# Changing a minibinder for a Corynebacterium FeoA-like protein

The target is a ferrous iron transporter FeoA-like domain-containing protein from Corynebacterium, or possibly one domain of it.

Target sequence: MPHSPTTFGAQSSVGPLSDAPIGSPLTVAATSAPGLTRRLAELGIRPGVTVTVIQHTSGGGRVIDTGSARYAIDHRTLTRIEVHHHD

The binder is a 65-residue minibinder with this starting sequence: QSPEFLLKIGNGDVIKFPKEPLTREELLKMEKIVLEAMRKEGYSESALEEVKEIFKFFLEEADKQ

Co-folded model of the target and the binder:
Amino acid sequence: MPHSPTTFGAQSSVGPLSDAPIGSPLTVAATSAPGLTRRLAELGIRPGVTVTVIQHTSGGGRVIDTGSARYAIDHRTLTRIEVHHHD
Amino acid sequence: QSPEFLLKIGNGDVIKFPKEPLTREELLKMEKIVLEAMRKEGYSESALEEVKEIFKFFLEEADKQ
């Protein structure tokens, strides 16, 4: 193994909402399951929208604030929502 | 029965909390309805406990209002 990259890449700042920390605003990048995209968009969870994690649970779920409502979402669904991590 | 605030999304569920804060009494009623619906659908006890954690957070928030 020659080395591990430790620097930021422009395309490497996307990760699943299931890993997102509480408090940081995040921008939805994509939803990765065909049947979920339409249903999540109806909730206001669609590419380009800013959301914030306000709580998480012992099972990996999170409460997400979209500005229009707050949604408690299970871990499995969260893994299928990709967000831009902004510092 | 499928309450308005328990939304089916793929193989999971989403619980919608409205923008307007709910009172303690409203949260307790909502919690009971959500848990009963999830039990009818065969959710595991660990999933039910996770939902109880979510409602505890909102109940504590309401108590600080």

The site centres on a target strand that includes R70 to I73. It also takes in a target helix bearing L36, R39, L40 and L43, and a stretch of strand and loop from I54 to V63. The binder meets these with two strands and its second helix.

All structures and outcomes here come from computation, and none reflects a measured affinity. Each design makes one change to the running best, initially the starting sequence, and the change is kept only if the design scores above it.

## E53->T

Binder E53, in the second helix, lies against target T57 and hydrogen-bonds to S58. What happens with threonine in its place?

The modelled interaction gets much weaker. T53 only grazes target S58, and binder E50 shifts onto S58, losing its packing with target T57 and G59 and its bond to G61. Threonine is probably too short to hold this loop, and it also suits helices less well.

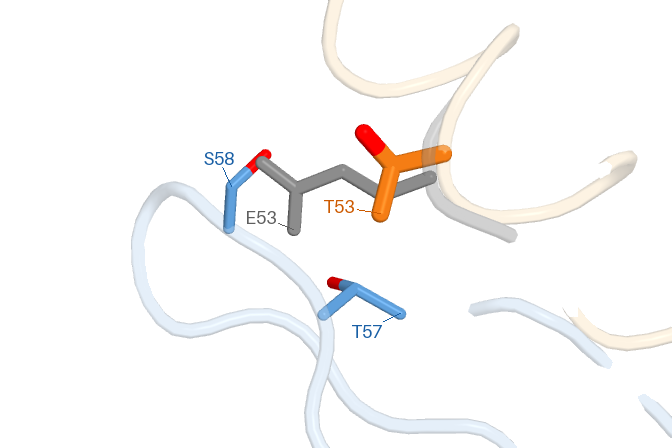
E53->T beside target T57 and S58, with the old side chain gray, the new one orange and target residues blue. Only one of the repeated predictions is pictured each time, with dashes for its possible hydrogen bonds; a bond that most other predictions lack is treated as absent in the text.

## I9->L

In the first strand, binder I9 rests against target L36, R39, L40 and L43. How does its isomer leucine compare?

The design scores level with the running best, so I9 stays. L9 touches only target L36 and R39, which suggests that this hydrophobic contact need not fit exactly.

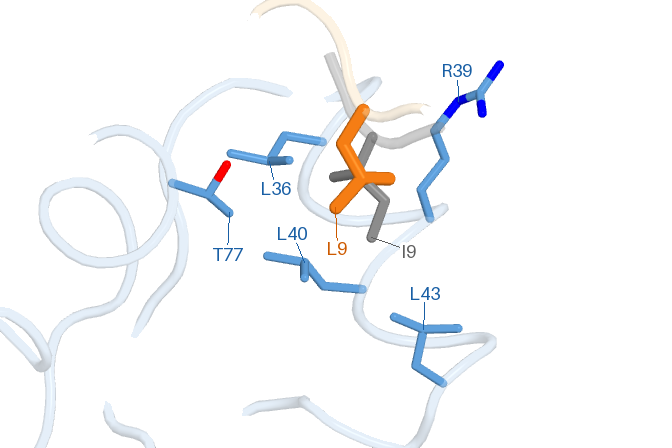
I9->L with target L36, R39, L40, L43 and T77.

## F17->Y

Binder F17, in the second strand, pairs its backbone with that of target R70 and also packs against that residue. Does adding a hydroxyl to the ring matter?

It is expected to reduce affinity greatly. Y17 keeps the same contacts, but binder F58 loses touch with target V63. The hydroxyl may disturb the packing between the binder's strand and helix.

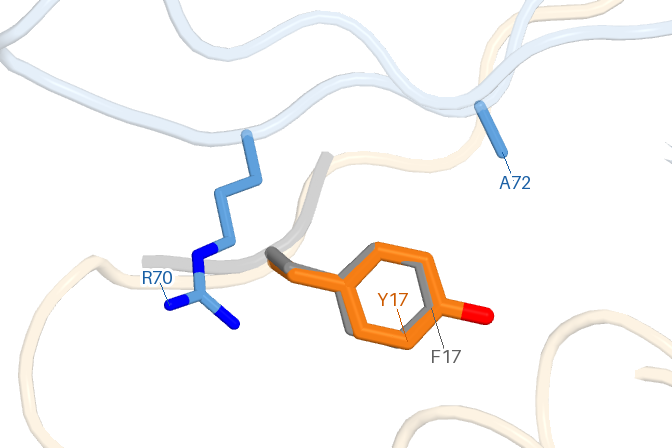
F17->Y near target R70 and A72.

## I54->V

From the second helix, binder I54 contacts target T57, V63 and A72. What does trimming it by one carbon do?

The predicted interaction is essentially unchanged, and the change is not kept. V54 still meets target V63 and A72, so the lost contact with T57 seems to matter little.

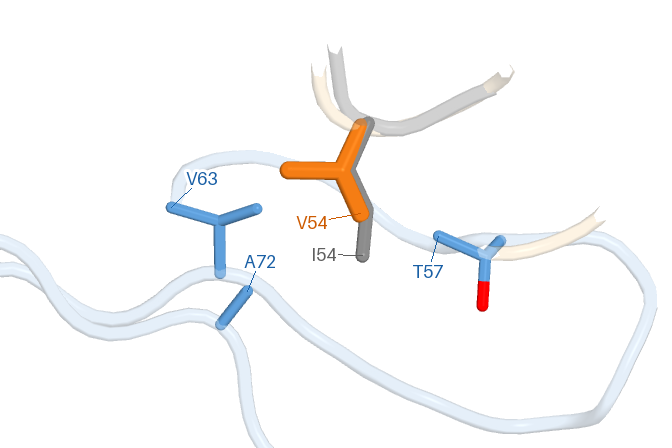
Binder I54->V with target T57, V63 and A72.

## P18->A

Binder P18 sits in the loop after the second strand and has no consistent contact with the target. How does alanine fare there?

This design scores below the running best. A18 makes no lasting contact either, so contacts do not explain the result. Proline's rigidity may help position the end of the strand.

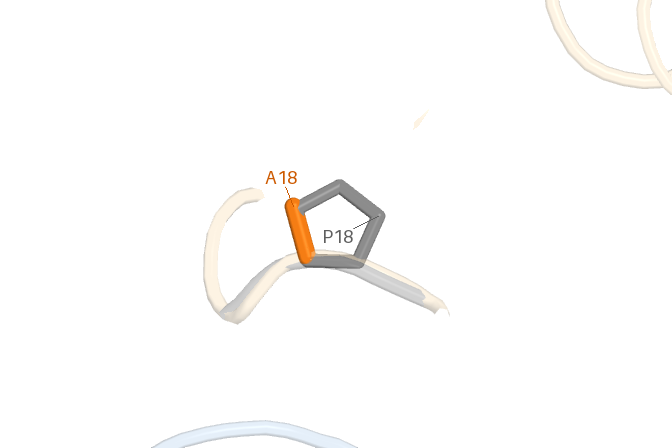
P18->A, with no target residue close enough to show.

## I15->T

Binder I15, in the second strand, is linked backbone to backbone with target A72. What follows from a smaller, polar threonine?

The modelled interaction weakens. The link to A72 survives, while binder E50 gives up packing on target T57 and bonds to the backbone of G59 instead of G61. Isoleucine may supply nonpolar bulk that keeps the binder's strand and helix aligned.

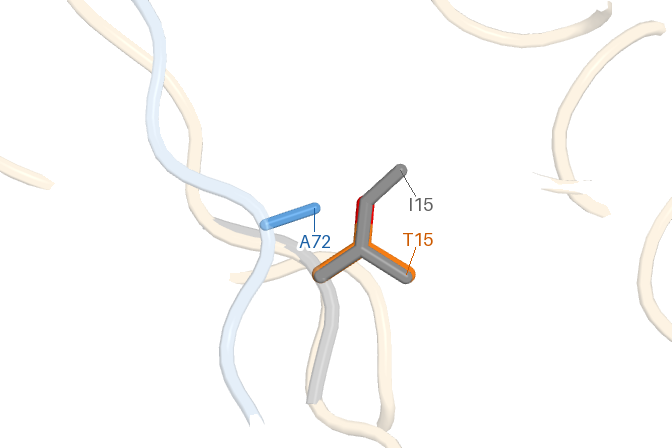
I15->T next to target A72.

## F57->H

The ring of binder F57, in the second helix, lies on target I54 and Q55. How does a histidine ring compare?

The change is expected to reduce affinity. H57 retains target Q55 but loses target I54, probably because a smaller, more polar ring is a poorer partner for that aliphatic side chain.

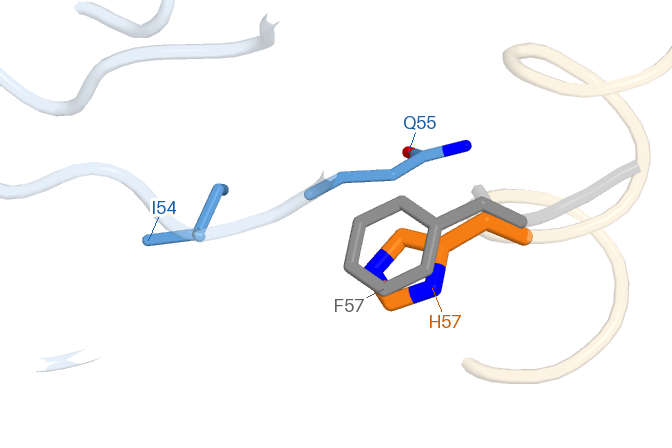
F57->H with target I54 and Q55.

## F17->E

Binder F17 packs against the positively charged target R70 and bonds to its backbone. What if it becomes a negatively charged glutamate?

The design scores far below the running best. The binder can no longer be placed reliably on the target, so no new contacts can be described. Any attraction to R70 apparently fails to make up for the lost ring.

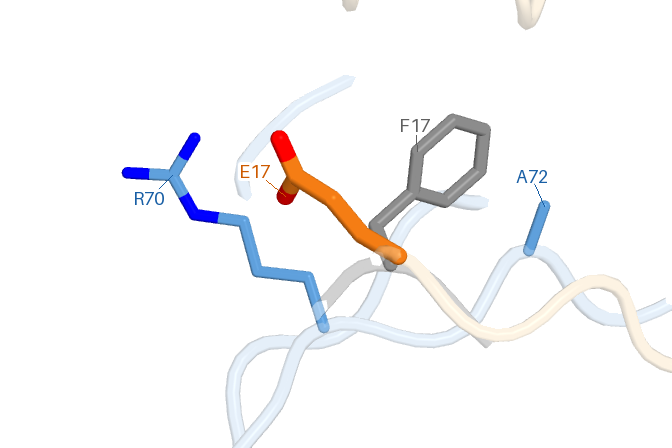
F17->E with target R70 and A72.

## K16->R

Binder K16, in the second strand, leans on target A69 and Y71. What is the effect of arginine, which keeps the charge?

The modelled interaction holds about steady, and K16 remains. R16 touches the same residues, and its larger charged group seems to add nothing.

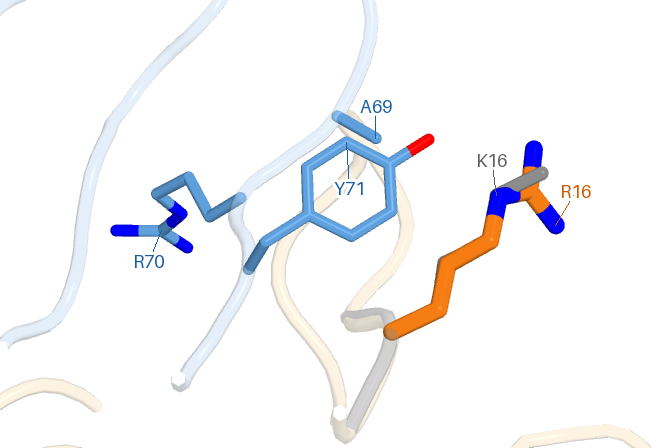
K16->R alongside target A69, R70 and Y71.

## K16->V

Valine removes both the charge and the length of binder K16, the neighbour of target A69 and Y71. How does the interface respond?

Little change in affinity is expected, and the running best keeps its lysine. V16 contacts only target Y71. Neither the charge nor the A69 contact appears essential, though valine's preference for strands could be offsetting a loss.

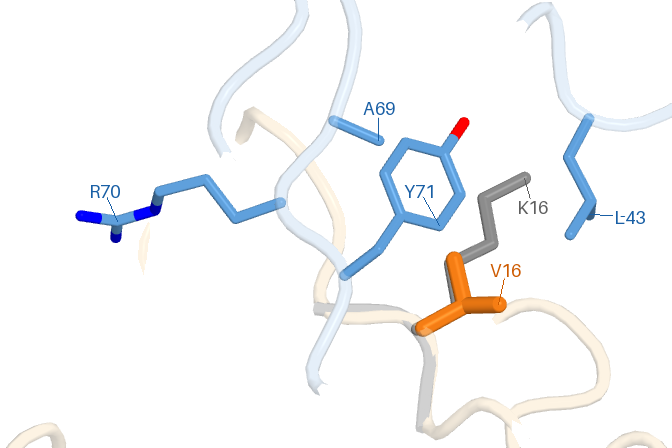
K16->V with target L43, A69, R70 and Y71.

## E50->Y

Binder E50, in the second helix, sits against target T57 and G59 and hydrogen-bonds to T57 and the G61 backbone. What does tyrosine do here?

It makes the modelled interaction much weaker. Y50 still touches target T57, but bonds to the backbone of I73 and D74 instead. Those bonds seem a poor substitute for a carboxylate engaging the target's glycine-rich loop.

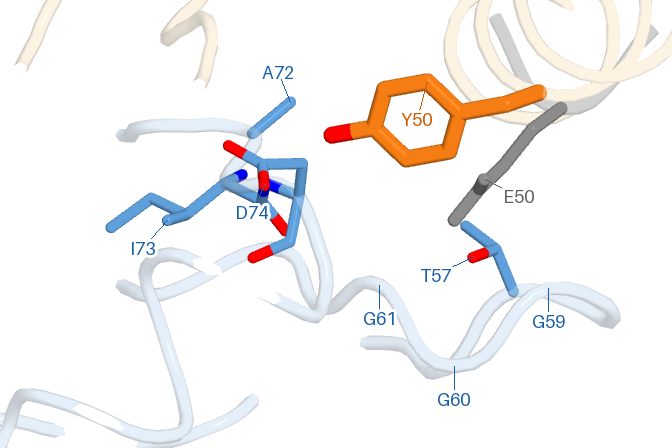
E50->Y amid target T57, G59 to G61, and A72 to D74.

## D13->V

Binder D13, in the second strand, only brushes target A72, I73 and D74. What comes of replacing it with valine?

The change is expected to enhance affinity, and this design becomes the running best. V13 forms backbone hydrogen bonds with target D74, extending the strand pairing. Binder L7 now meets target R39, and binder K16 touches target L43 and bonds to its backbone. Meanwhile binder I9 loses target L40, and binder E50 loses its T57 packing and G61 bond. Valine probably helps by favoring a strand conformation and removing a negative charge near D74.

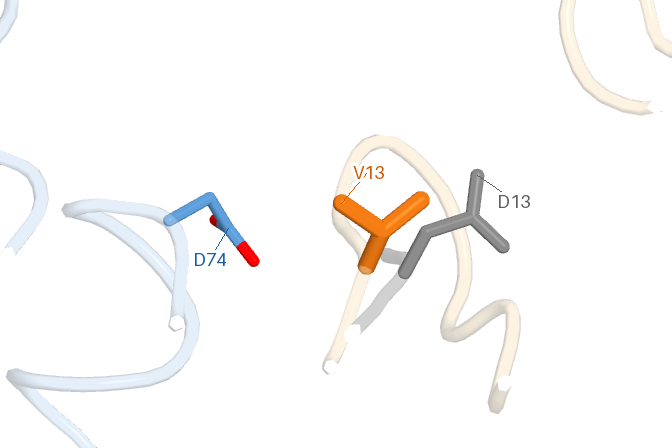
D13->V beside target D74.

## I15->L

With V13 in place, binder I15 still pairs with the backbone of target A72. Does it matter if leucine moves the side chain's branch point?

The design scores below the running best, even though L15 keeps the pairing and adds packing on A72. Since threonine also falls short, the position seems to prefer isoleucine's combination of nonpolar bulk and strand-favoring branching at the beta carbon.

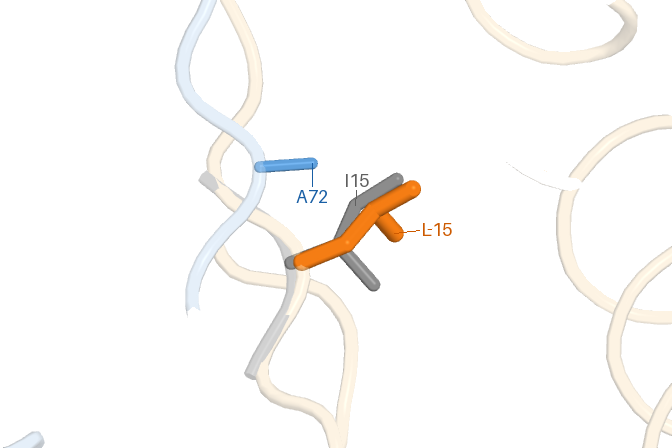
I15->L next to target A72.

## K8->F

Binder K8, in the first strand, has a backbone bond to target R39 in the starting design but no persistent contact in the running best. What does phenylalanine do there?

The modelled interaction gets stronger, and F8 joins V13 in the running best. F8 only skims target R39, while binder E53 gains packing against target S58. These contacts hardly explain the gain, which may come indirectly from the way the binder's strand sits.

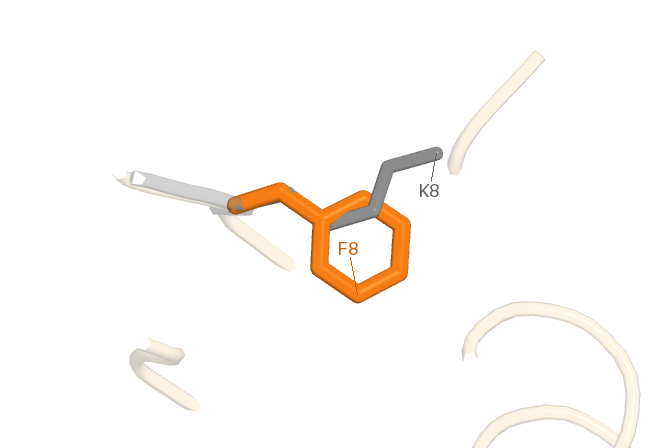
K8->F, with no target residue near enough to draw.

## F58->Y

Binder F58, in the second helix, nestles against target V63 and R70. How does tyrosine fare in this spot?

A large drop in affinity is predicted. Y58 keeps those partners, but binder F57 loses target I54, and binder E50 loses a hydrogen bond to target S58. The hydroxyl may be hard to accommodate, nudging the helix out of position.

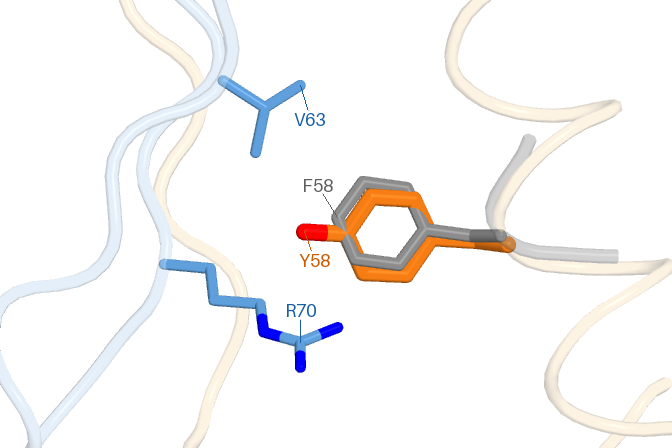
F58->Y with target V63 and R70.

## E50->D

In the running best, binder E50 touches target G59 and hydrogen-bonds to T57, S58 and the G59 backbone. What happens when it shortens to aspartate?

The two designs score about alike, so E50 stays. D50 retains only the bond to G59, and binder E53 stops packing against target S58. Set beside the tyrosine result, this suggests that an acidic group near the loop matters more than the exact bonds it makes.

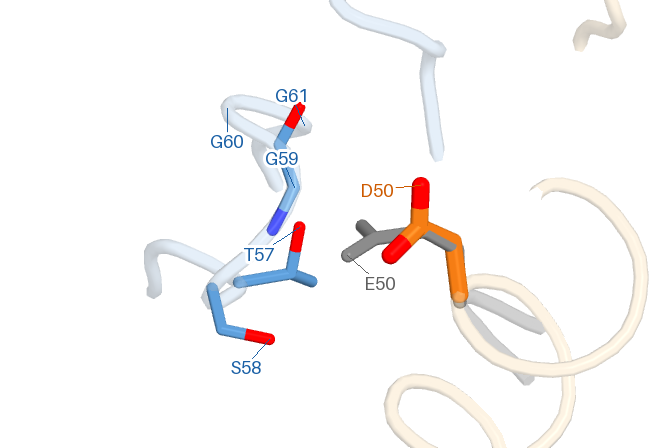
E50->D by target T57, S58, G59, G60 and G61.

## F8->T

Binder F8 makes only glancing contact with target R39. What if threonine replaces it?

Predicted affinity is about the same, and F8 is retained. T8 has no stable target contact, though binder V13 gains packing on target D74, and binder V14 on target L40. The ring thus seems unnecessary. Both phenylalanine and threonine favor strands more than lysine does, which could be their shared advantage.

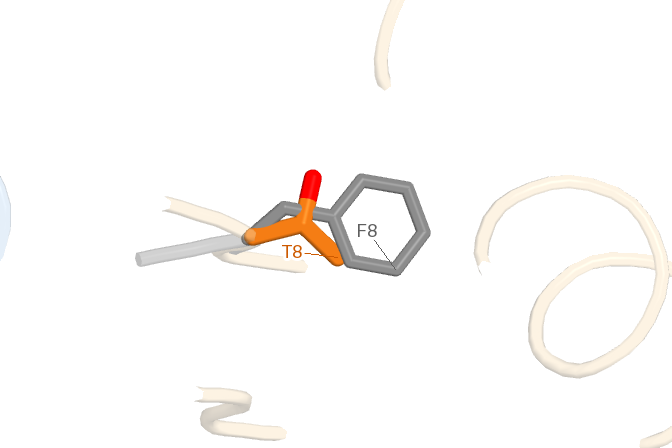
F8->T, with no target residue within drawing range.

## L7->W

Binder L7, in the first strand, now lies against target R39, L40 and L43. What is the effect of a much larger tryptophan?

The modelled interaction stays much as it is, and L7 is kept. W7 touches only target L43, and binder K16 loses its bond to that residue's backbone. Binder I9 picks up target R39 and binder I54 picks up target V63, so gains and losses may cancel.

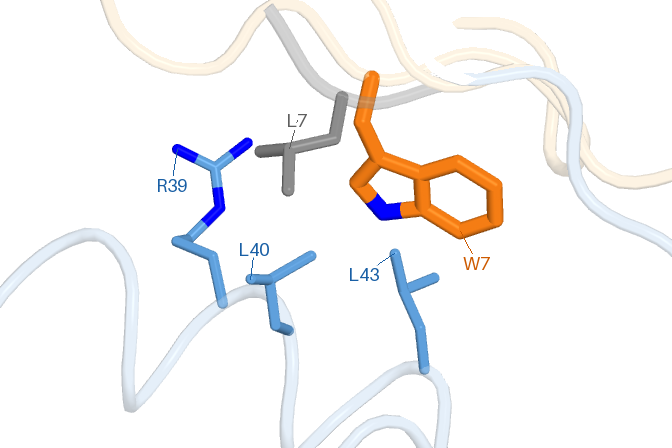
L7->W with target R39, L40 and L43.

## F17->M

Binder F17 continues to pair with and rest on target R70. How does methionine, nonpolar but flexible, compare?

The design scores far below the running best. M17 preserves the R70 contacts and binder F57 gains target V63, but binder K19 leaves target S68, and binder E50 loses its bonds to target S58 and G59. Together with tyrosine and glutamate, this points to a need for phenylalanine's particular shape as well as its nonpolar character.

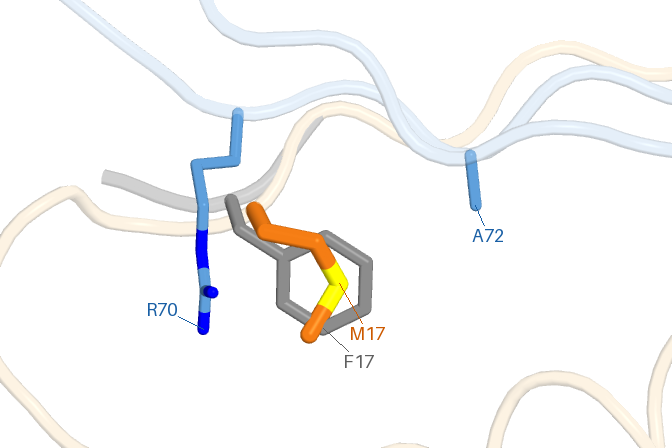
F17->M near target R70 and A72.

## The final design and what this target wants

The best design overall carries D13->V and K8->F. It scores far above the starting design, and its interface is predicted with confidence.

Final sequence: QSPEFLLFIGNGVVIKFPKEPLTREELLKMEKIVLEAMRKEGYSESALEEVKEIFKFFLEEADKQ

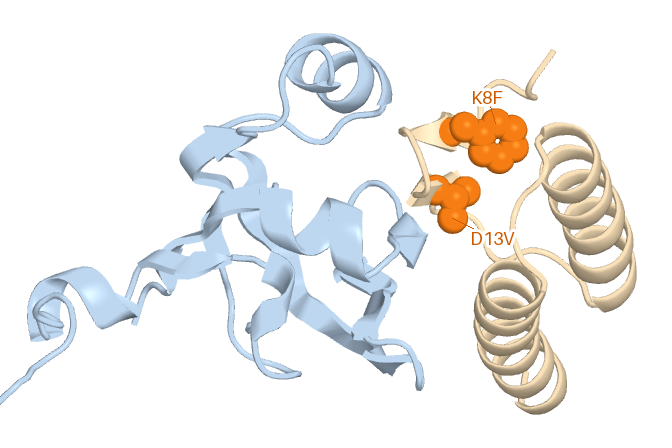
The final complex, with the target pale blue, the binder pale orange and the changed side chains, F8 and V13, as orange spheres.

The predictions favor a binder strand whose positions 13, 15 and 17 pair with the backbone of target D74, A72 and R70. Side chains matter even along this backbone pairing: valine is preferred to aspartate at 13, isoleucine to leucine or threonine at 15, and phenylalanine to tyrosine, methionine or glutamate at 17. Just beyond the strand, proline is preferred to alanine at 18.

On the binder's second helix, they favor an acidic residue at 50 and glutamate at 53, facing target T57 to G59. Phenylalanine suits both 57 and 58, against target I54 and V63 respectively. Binder positions 7, 9, 16 and 54 tolerate the alternatives tried, and position 8 does about as well with threonine as with phenylalanine.

The changes most worth avoiding, by these predictions, are replacing binder F17, shortening E53 to threonine, and putting tyrosine at 50 or 58.